# Side-chain swaps in a nanobody against a DUF4180 domain-containing protein

The target is a DUF4180 domain-containing protein: MQIKAHKVQNKEIAEIVSDEIILKTKDDALDLMGSLYYQGFEKIILHEKDISPSFFDLKSGFAGEVLQKFSNYRMQLAIVGDFEKYTSKALRDFIYECNKGKLVNFVSSVSFAID

The starting nanobody, numbered sequentially along its chain, is: EVQLVESGGGLVQPGGSLRLSCAASGRPISSFIVAWYRQAPGKGRELVAGIGVVGLLFYADSVKGRFTISRDNAKNTLYLQMNSLRPEDTAVYYCAADDLSSTPGVRPPRGDLDYWGQGTLVTVSS

Co-folded model of the target and the binder:
Amino acid sequence: MQIKAHKVQNKEIAEIVSDEIILKTKDDALDLMGSLYYQGFEKIILHEKDISPSFFDLKSGFAGEVLQKFSNYRMQLAIVGDFEKYTSKALRDFIYECNKGKLVNFVSSVSFAID
Amino acid sequence: EVQLVESGGGLVQPGGSLRLSCAASGRPISSFIVAWYRQAPGKGRELVAGIGVVGLLFYADSVKGRFTISRDNAKNTLYLQMNSLRPEDTAVYYCAADDLSSTPGVRPPRGDLDYWGQGTLVTVSS
Repeated sequence: MQIKAHKVQNKEIAEIVSDEIILKTKDDALDLMGSLYYQGFEKIILHEKDISPSFFDLKSGFAGEVLQKFSNYRMQLAIVGDFEKYTSKALRDFIYECNKGKLVNFVSSVSFAID
Repeated sequence: EVQLVESGGGLVQPGGSLRLSCAASGRPISSFIVAWYRQAPGKGRELVAGIGVVGLLFYADSVKGRFTISRDNAKNTLYLQMNSLRPEDTAVYYCAADDLSSTPGVRPPRGDLDYWGQGTLVTVSS
């Protein structure tokens, strides 16, 4: 796992670059968020391919727990990927609601994640 | 109640090495994100290195390749191996631990973890 730092107008953003799934459990999310928070980052960019598919199965509770931790620390998360491939109405509605805010966003490219 | 006690500081020449220890009591160190911070005279505290609950390692850029953080869960002890020491590494080194369980709506300040040791002085000088 490598961290690619983006500095946009005083905002420190960490893009996680990996060849393997790095977000397998809620504890992985907590460790990642905590480590980057204490290093001074305000936003984390993850790529969809590096996240366990269970995150995108809303009944697993994984996504909800991740959002709660990021909300508690006022950390922003952007997930870069192809979300049009998902057909579940519940997941599509969840993504739509998340994208109305700035806490967790689902975007098609890193350039959109940087805002 | 969690208590952290650092040891291993001292005077060392540039290029030398030291190993810091942080003995924890009260709760298992494996249940926290744990880190070393340092504070040079006239400066704020800065992150040196840390270990997450599931073992994620992170380092400040200034110490990458020279310092190695580790923990021994059986001894409930956090370590910092410091190699190739430089005069700018002179600081009081603190062991810190954070239980990332937080009350909703409350965010800890960066660099203000839940538990801190009293510090151990490292002086790098000719």

All structures and binding changes described here are the predictions of a computational model, not experimental observations.

## CDR3 and CDR2 along the target's helices

The first design swaps serine 101 to arginine in CDR3, where the serine has no stable contact with the target. With this swap, the binder likely ranks above the starting sequence. Arg101 lies against target Asp27 and forms a salt bridge, suggesting that a long, positive side chain reaches a charge that serine cannot. This design becomes the template, the best design so far, on which further swaps are made.

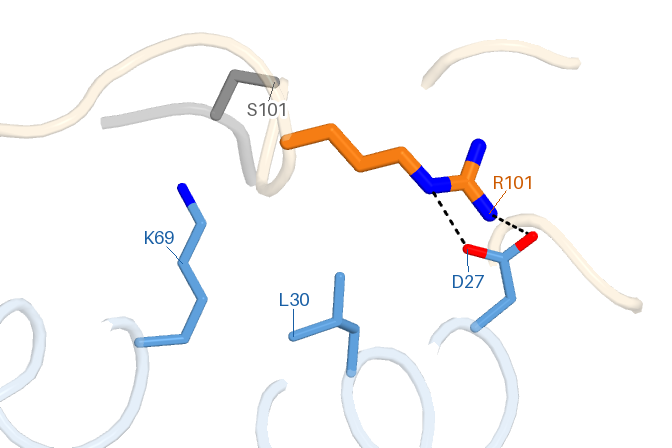
Serine 101 to arginine near target Asp27, Leu30 and Lys69, with the old side chain gray, the new one orange and target residues blue. Here and below, any dashes link polar atoms that lie close in one sampled model; the text follows the consensus of the predictions, so the two can differ.

Phenylalanine 58 to proline replaces a CDR2 ring that rests on target Ser35 and Gln39. In silico, the swap should lower affinity sharply, and it is set aside. No reliable bound arrangement emerges. Proline removes the aromatic surface and restricts the backbone, and either could be responsible.

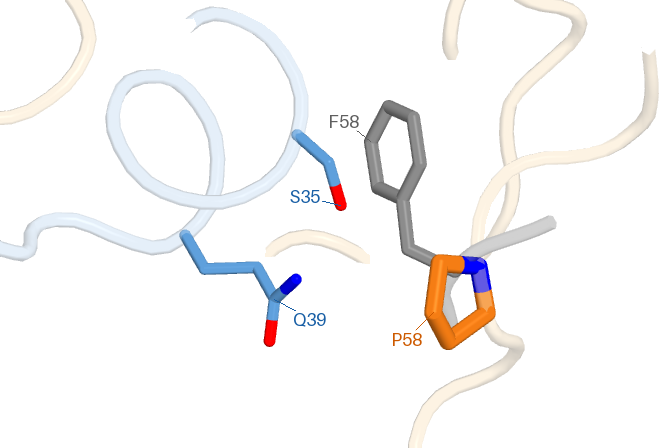
Phenylalanine 58 to proline, beside target Ser35 and Gln39.

The next design combines leucine 56 to isoleucine in CDR2 with aspartate 98 to asparagine in CDR3. The leucine contacts target Asp31 and Leu32, while the aspartate hydrogen-bonds to target Tyr38 and Tyr73. The variant is predicted to bind less strongly than the template. Ile56 touches target Met1 and Leu32, and Asn98 keeps only the bond to target Tyr38. A neutral amide may suit the tyrosine hydroxyls less well than a carboxylate, although the two swaps cannot be separated.

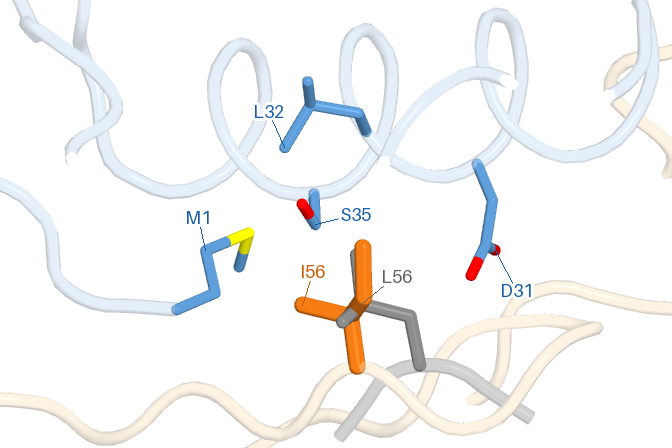
Leucine 56 to isoleucine, among target Met1, Asp31, Leu32 and Ser35.

Arginine 101 to serine is paired with glycine 105 to tyrosine, changing the partner of target Asp27 and a CDR3 residue that grazes target Asn72. With both swaps, the binder likely ranks below the template. The salt bridge disappears, and Tyr105 finds no lasting partner on the target. Reversing the first swap is the simplest explanation, though the tyrosine may contribute.

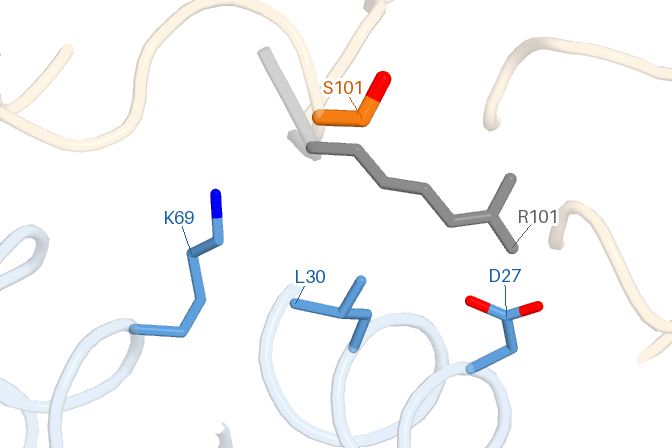
Arginine 101 to serine, near target Asp27, Leu30 and Lys69.

Glycine 52 to lysine alters a CDR2 position in faint contact with target Asp31. In silico, this should greatly reduce affinity. The model cannot place the binder with confidence, perhaps because there is too little room for a long side chain, even one whose charge complements the aspartate.

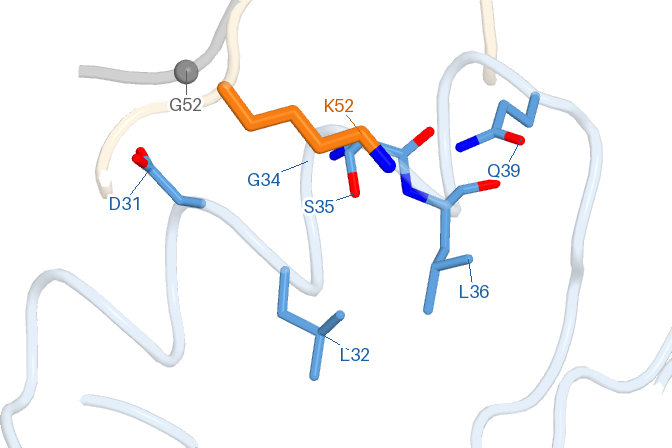
Glycine 52 to lysine, laid onto the template's pose near target Asp31, Leu32, Gly34 and Ser35.

## The far end of CDR3

Valine 106 to leucine enlarges a side chain that leans on target Arg74. The variant seems, in the model, to bind about as strongly as the template, which keeps its valine. Leu106 also reaches target Asn72, but the added contact apparently contributes little.

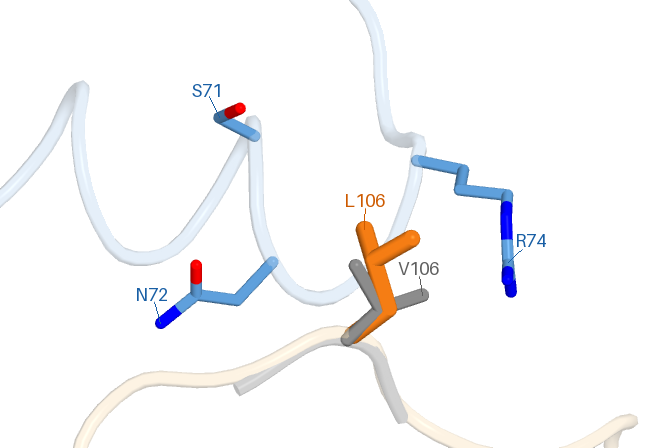
Valine 106 to leucine, beside target Ser71, Asn72 and Arg74.

Arginine 110 to serine shortens a side chain that hydrogen-bonds to the backbone of target Tyr37 and Phe41 and lies against target Tyr37 and Gly40. With serine here, the binder likely ranks below the template. Only a bond from the binder's backbone to target Tyr37 is present at this position. Serine is probably too short to replace the guanidinium group, a good donor to backbone carbonyls.

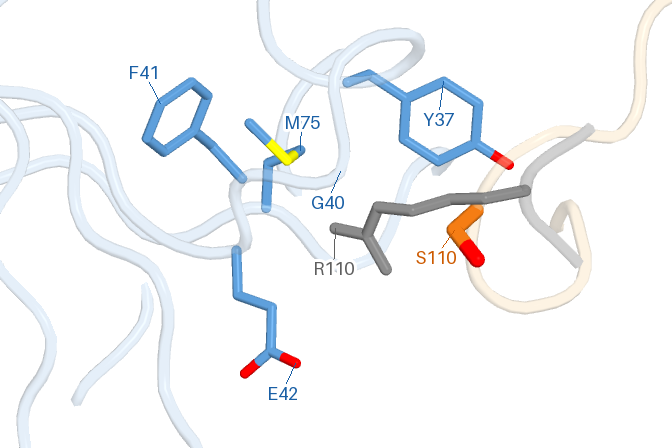
Arginine 110 to serine, near target Tyr37, Gly40 and Phe41.

## CDR2 and its neighboring loops

Leucine 56 to serine places a small polar group where the leucine meets target Asp31 and Leu32. In silico, the swap should lower affinity. Ser56 only brushes target Asp31, so lost nonpolar packing is a plausible cause in this template.

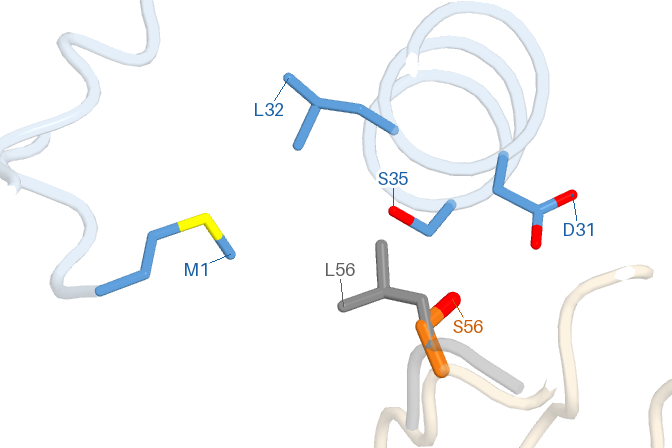
Leucine 56 to serine, among target Met1, Asp31, Leu32 and Ser35.

Tyrosine 59 to histidine changes a CDR2 residue that scarcely reaches target Gln39. Predicted binding is about as strong as the template's, and the swap is not kept. His59 makes no persistent contact, consistent with a position at the margin of the interface.

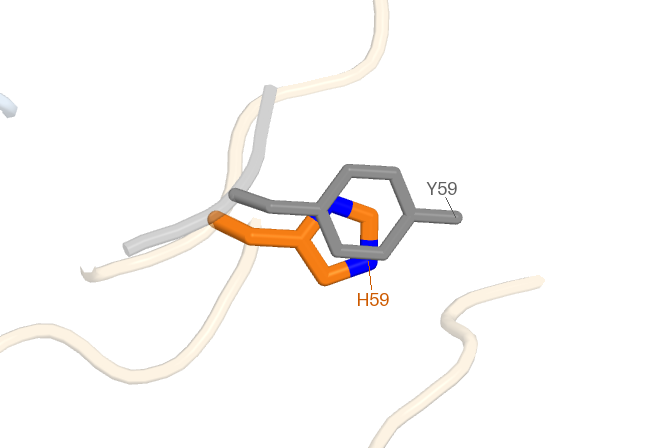
Tyrosine 59 to histidine, with no target residue close enough to be drawn.

Valine 53 to isoleucine in CDR2 comes with proline 109 to serine in CDR3. The valine's backbone hydrogen-bonds to target Asp31, and the proline grazes target Tyr37. With these swaps, the binder likely ranks above the template, and both are carried forward. Ile53 keeps the backbone bond, while Ser109 takes over a backbone bond to target Tyr37 from binder Pro108. Binder Ser102 also gains a backbone bond to target Lys69. Removing the proline may let CDR3 settle differently, but this design alone cannot apportion the credit.

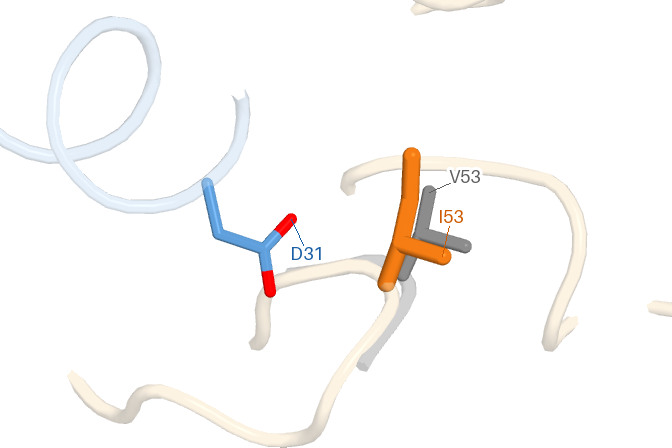
Valine 53 to isoleucine, beside target Asp31.

Isoleucine 33 to leucine moves the branch point of a CDR1 side chain that sits on target Gly34. In silico, this should raise affinity substantially, and the design becomes the template. Leu33 covers both Gly34 and Tyr38 of the target. Nearby, binder Ile53 now contacts target Asp27 and Leu30, and the backbone of binder Gly55 bonds to target Asp31. Leucine probably fits better over the hollow that glycine leaves on the helix, helping CDR2 seat itself as well.

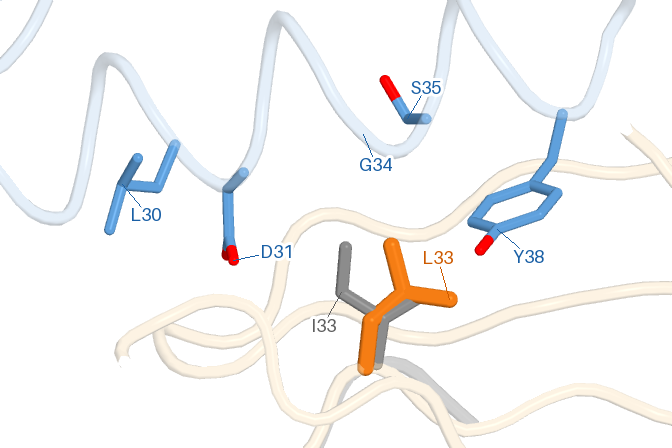
Isoleucine 33 to leucine, facing target Leu30, Asp31, Gly34, Ser35 and Tyr38.

Isoleucine 53 to valine trims the side chain now resting on target Asp27 and Leu30. The variant is expected to bind less strongly than the template. The backbone bond to target Asp31 survives, but the packing does not. This isolated swap suggests that isoleucine's extra carbon is useful, at least alongside binder Leu33.

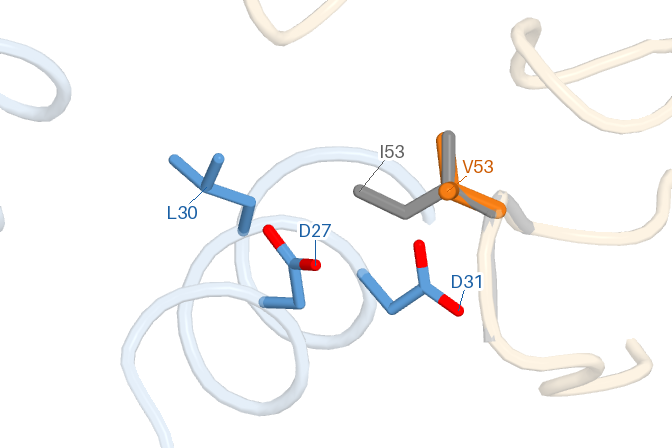
Isoleucine 53 to valine, near target Asp27, Leu30 and Asp31.

## The target's acidic patch and the surface around Asn72

Valine 54 to lysine is combined with aspartate 98 to leucine. The valine contacts target Asp27 and Asp31, while the aspartate touches and hydrogen-bonds to target Tyr38 and Tyr73. With this pair, the binder likely ranks below the template. Lys54 gains a salt bridge to target Asp28, but Leu98 cannot bond to the tyrosines, and binder Leu33 and Ile53 each lose some packing. The missing hydrogen bonds may outweigh the new charge pair, though neither swap is tested alone.

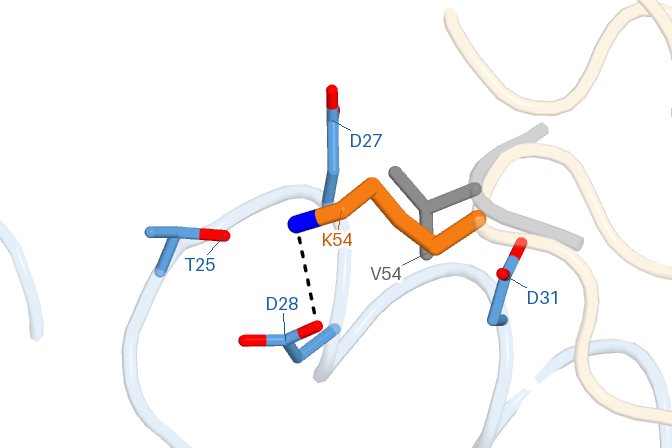
Valine 54 to lysine, near target Thr25, Asp27, Asp28 and Asp31.

Valine 106 to isoleucine revisits the CDR3 contact with target Arg74. In silico, the swap should not alter affinity, and valine stays. Ile106 makes the same contact, so this position appears indifferent among the branched nonpolar side chains.

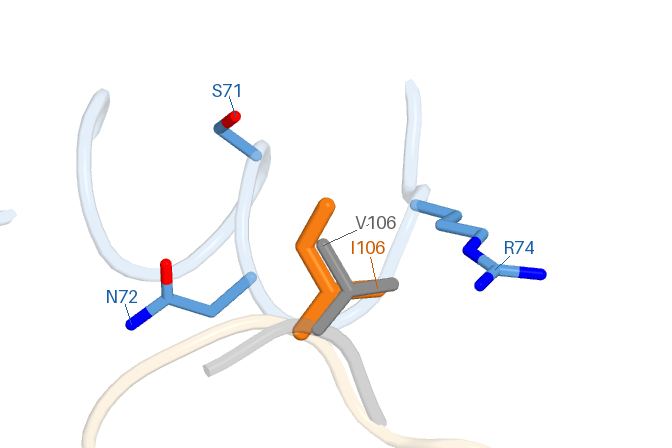
Valine 106 to isoleucine, beside target Ser71, Asn72 and Arg74.

Valine 54 to histidine accompanies serine 102 to aspartate. The valine lies on target Asp27 and Asp31, and the serine has a backbone bond to target Lys69. In the model, the variant seems to bind far less strongly than the template. His54 hydrogen-bonds to target Asp28, but Asp102 loses the bond to the lysine despite their opposite charges. The packing of binder Ile53 and the backbone bond of binder Gly55 also vanish. Either a bulky ring in CDR2 or a new charge in CDR3 could disturb the fit.

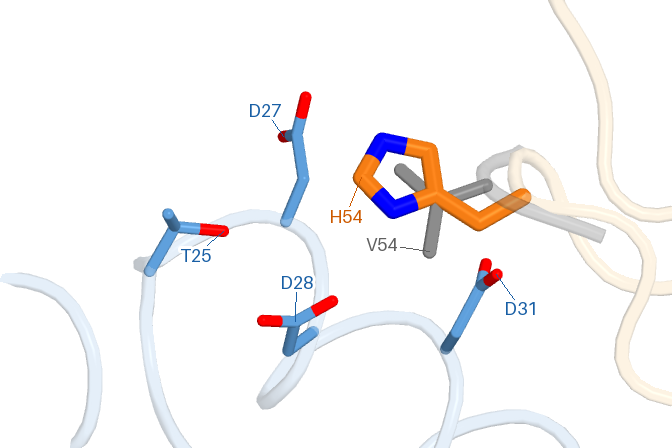
Valine 54 to histidine, near target Thr25, Asp27, Asp28 and Asp31.

Leucine 56 to serine returns, now with proline 104 to threonine. In this template the leucine contacts target Met1, Asp31 and Leu32, and the proline skims target Lys69 and Asn72. With both swaps, the binder likely ranks alongside the template, which is retained. Ser56 hydrogen-bonds to target Asp31, while Thr104 hardly engages the target. That bond, absent in the earlier serine design, may offset the lost packing, but compensation by the threonine cannot be excluded.

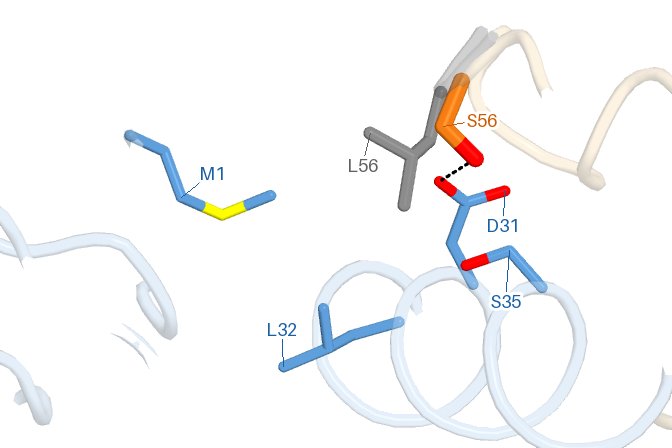
Leucine 56 to serine, shown with target Met1, Asp31, Leu32 and Ser35.

Glycine 52 to proline and glycine 105 to serine replace residues that lightly touch target Asp31 and Asn72, respectively. In silico, the pair should lower affinity severely. Pro52 grazes target Ser35 and Ser105 stays marginal, while binder Ile53 loses both its packing and its backbone bond to target Asp31. Together with the lysine result, this suggests that CDR2 needs glycine at 52, although the swap at 105 may share the cost.

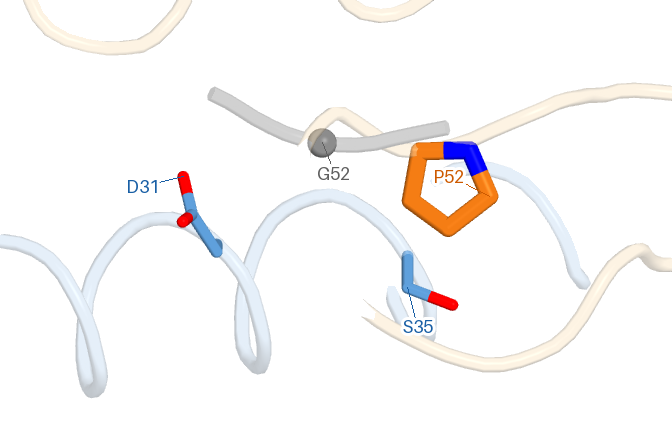
Glycine 52 to proline, beside target Asp31 and Ser35.

## The interface as a whole

The best design carries isoleucine 33 to leucine, valine 53 to isoleucine, serine 101 to arginine and proline 109 to serine. It is predicted to bind far better than the starting nanobody, with a confidently modelled interface.

Its sequence is: EVQLVESGGGLVQPGGSLRLSCAASGRPISSFLVAWYRQAPGKGRELVAGIGIVGLLFYADSVKGRFTISRDNAKNTLYLQMNSLRPEDTAVYYCAADDLRSTPGVRPSRGDLDYWGQGTLVTVSS

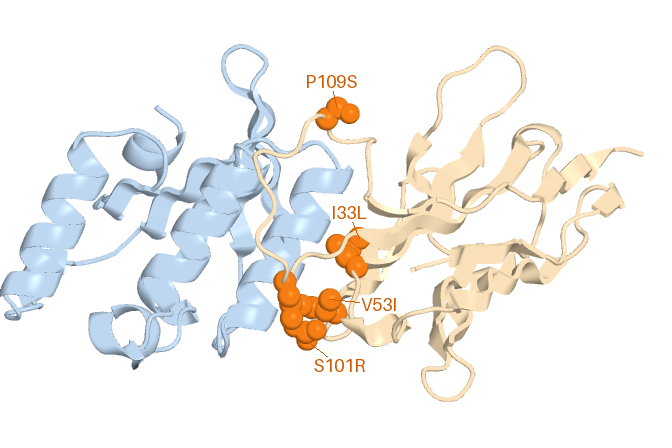
The whole final complex, with the target pale blue, the binder pale orange and the side chains that differ from the start as orange spheres.

The predictions favor a binder that fits closely along the target helix from Asp27 to Gln39. Nonpolar shape matters: leucine at 33 covers target Gly34 and Tyr38, isoleucine at 53 reaches target Asp27 and Leu30, and phenylalanine at 58 rests on target Ser35 and Gln39. The binder's backbone from 53 to 56 hydrogen-bonds to target Asp31, apparently helped by glycine at 52. Leucine is the safer choice at 56, since serine is tolerated in only one of its two settings.

In CDR3, the predictions favor charged side chains with specific partners: aspartate at 98 for target Tyr38 and Tyr73, arginine at 101 for target Asp27, and arginine at 110 for the target backbone at Tyr37 and Phe41. Binder positions 59 and 106 accept conservative swaps without benefit. The model argues against replacing Gly52, placing proline at 58 or shortening either arginine to serine. It also gives no support to designs that gain a polar contact with target Asp28 while giving up established packing and hydrogen bonds.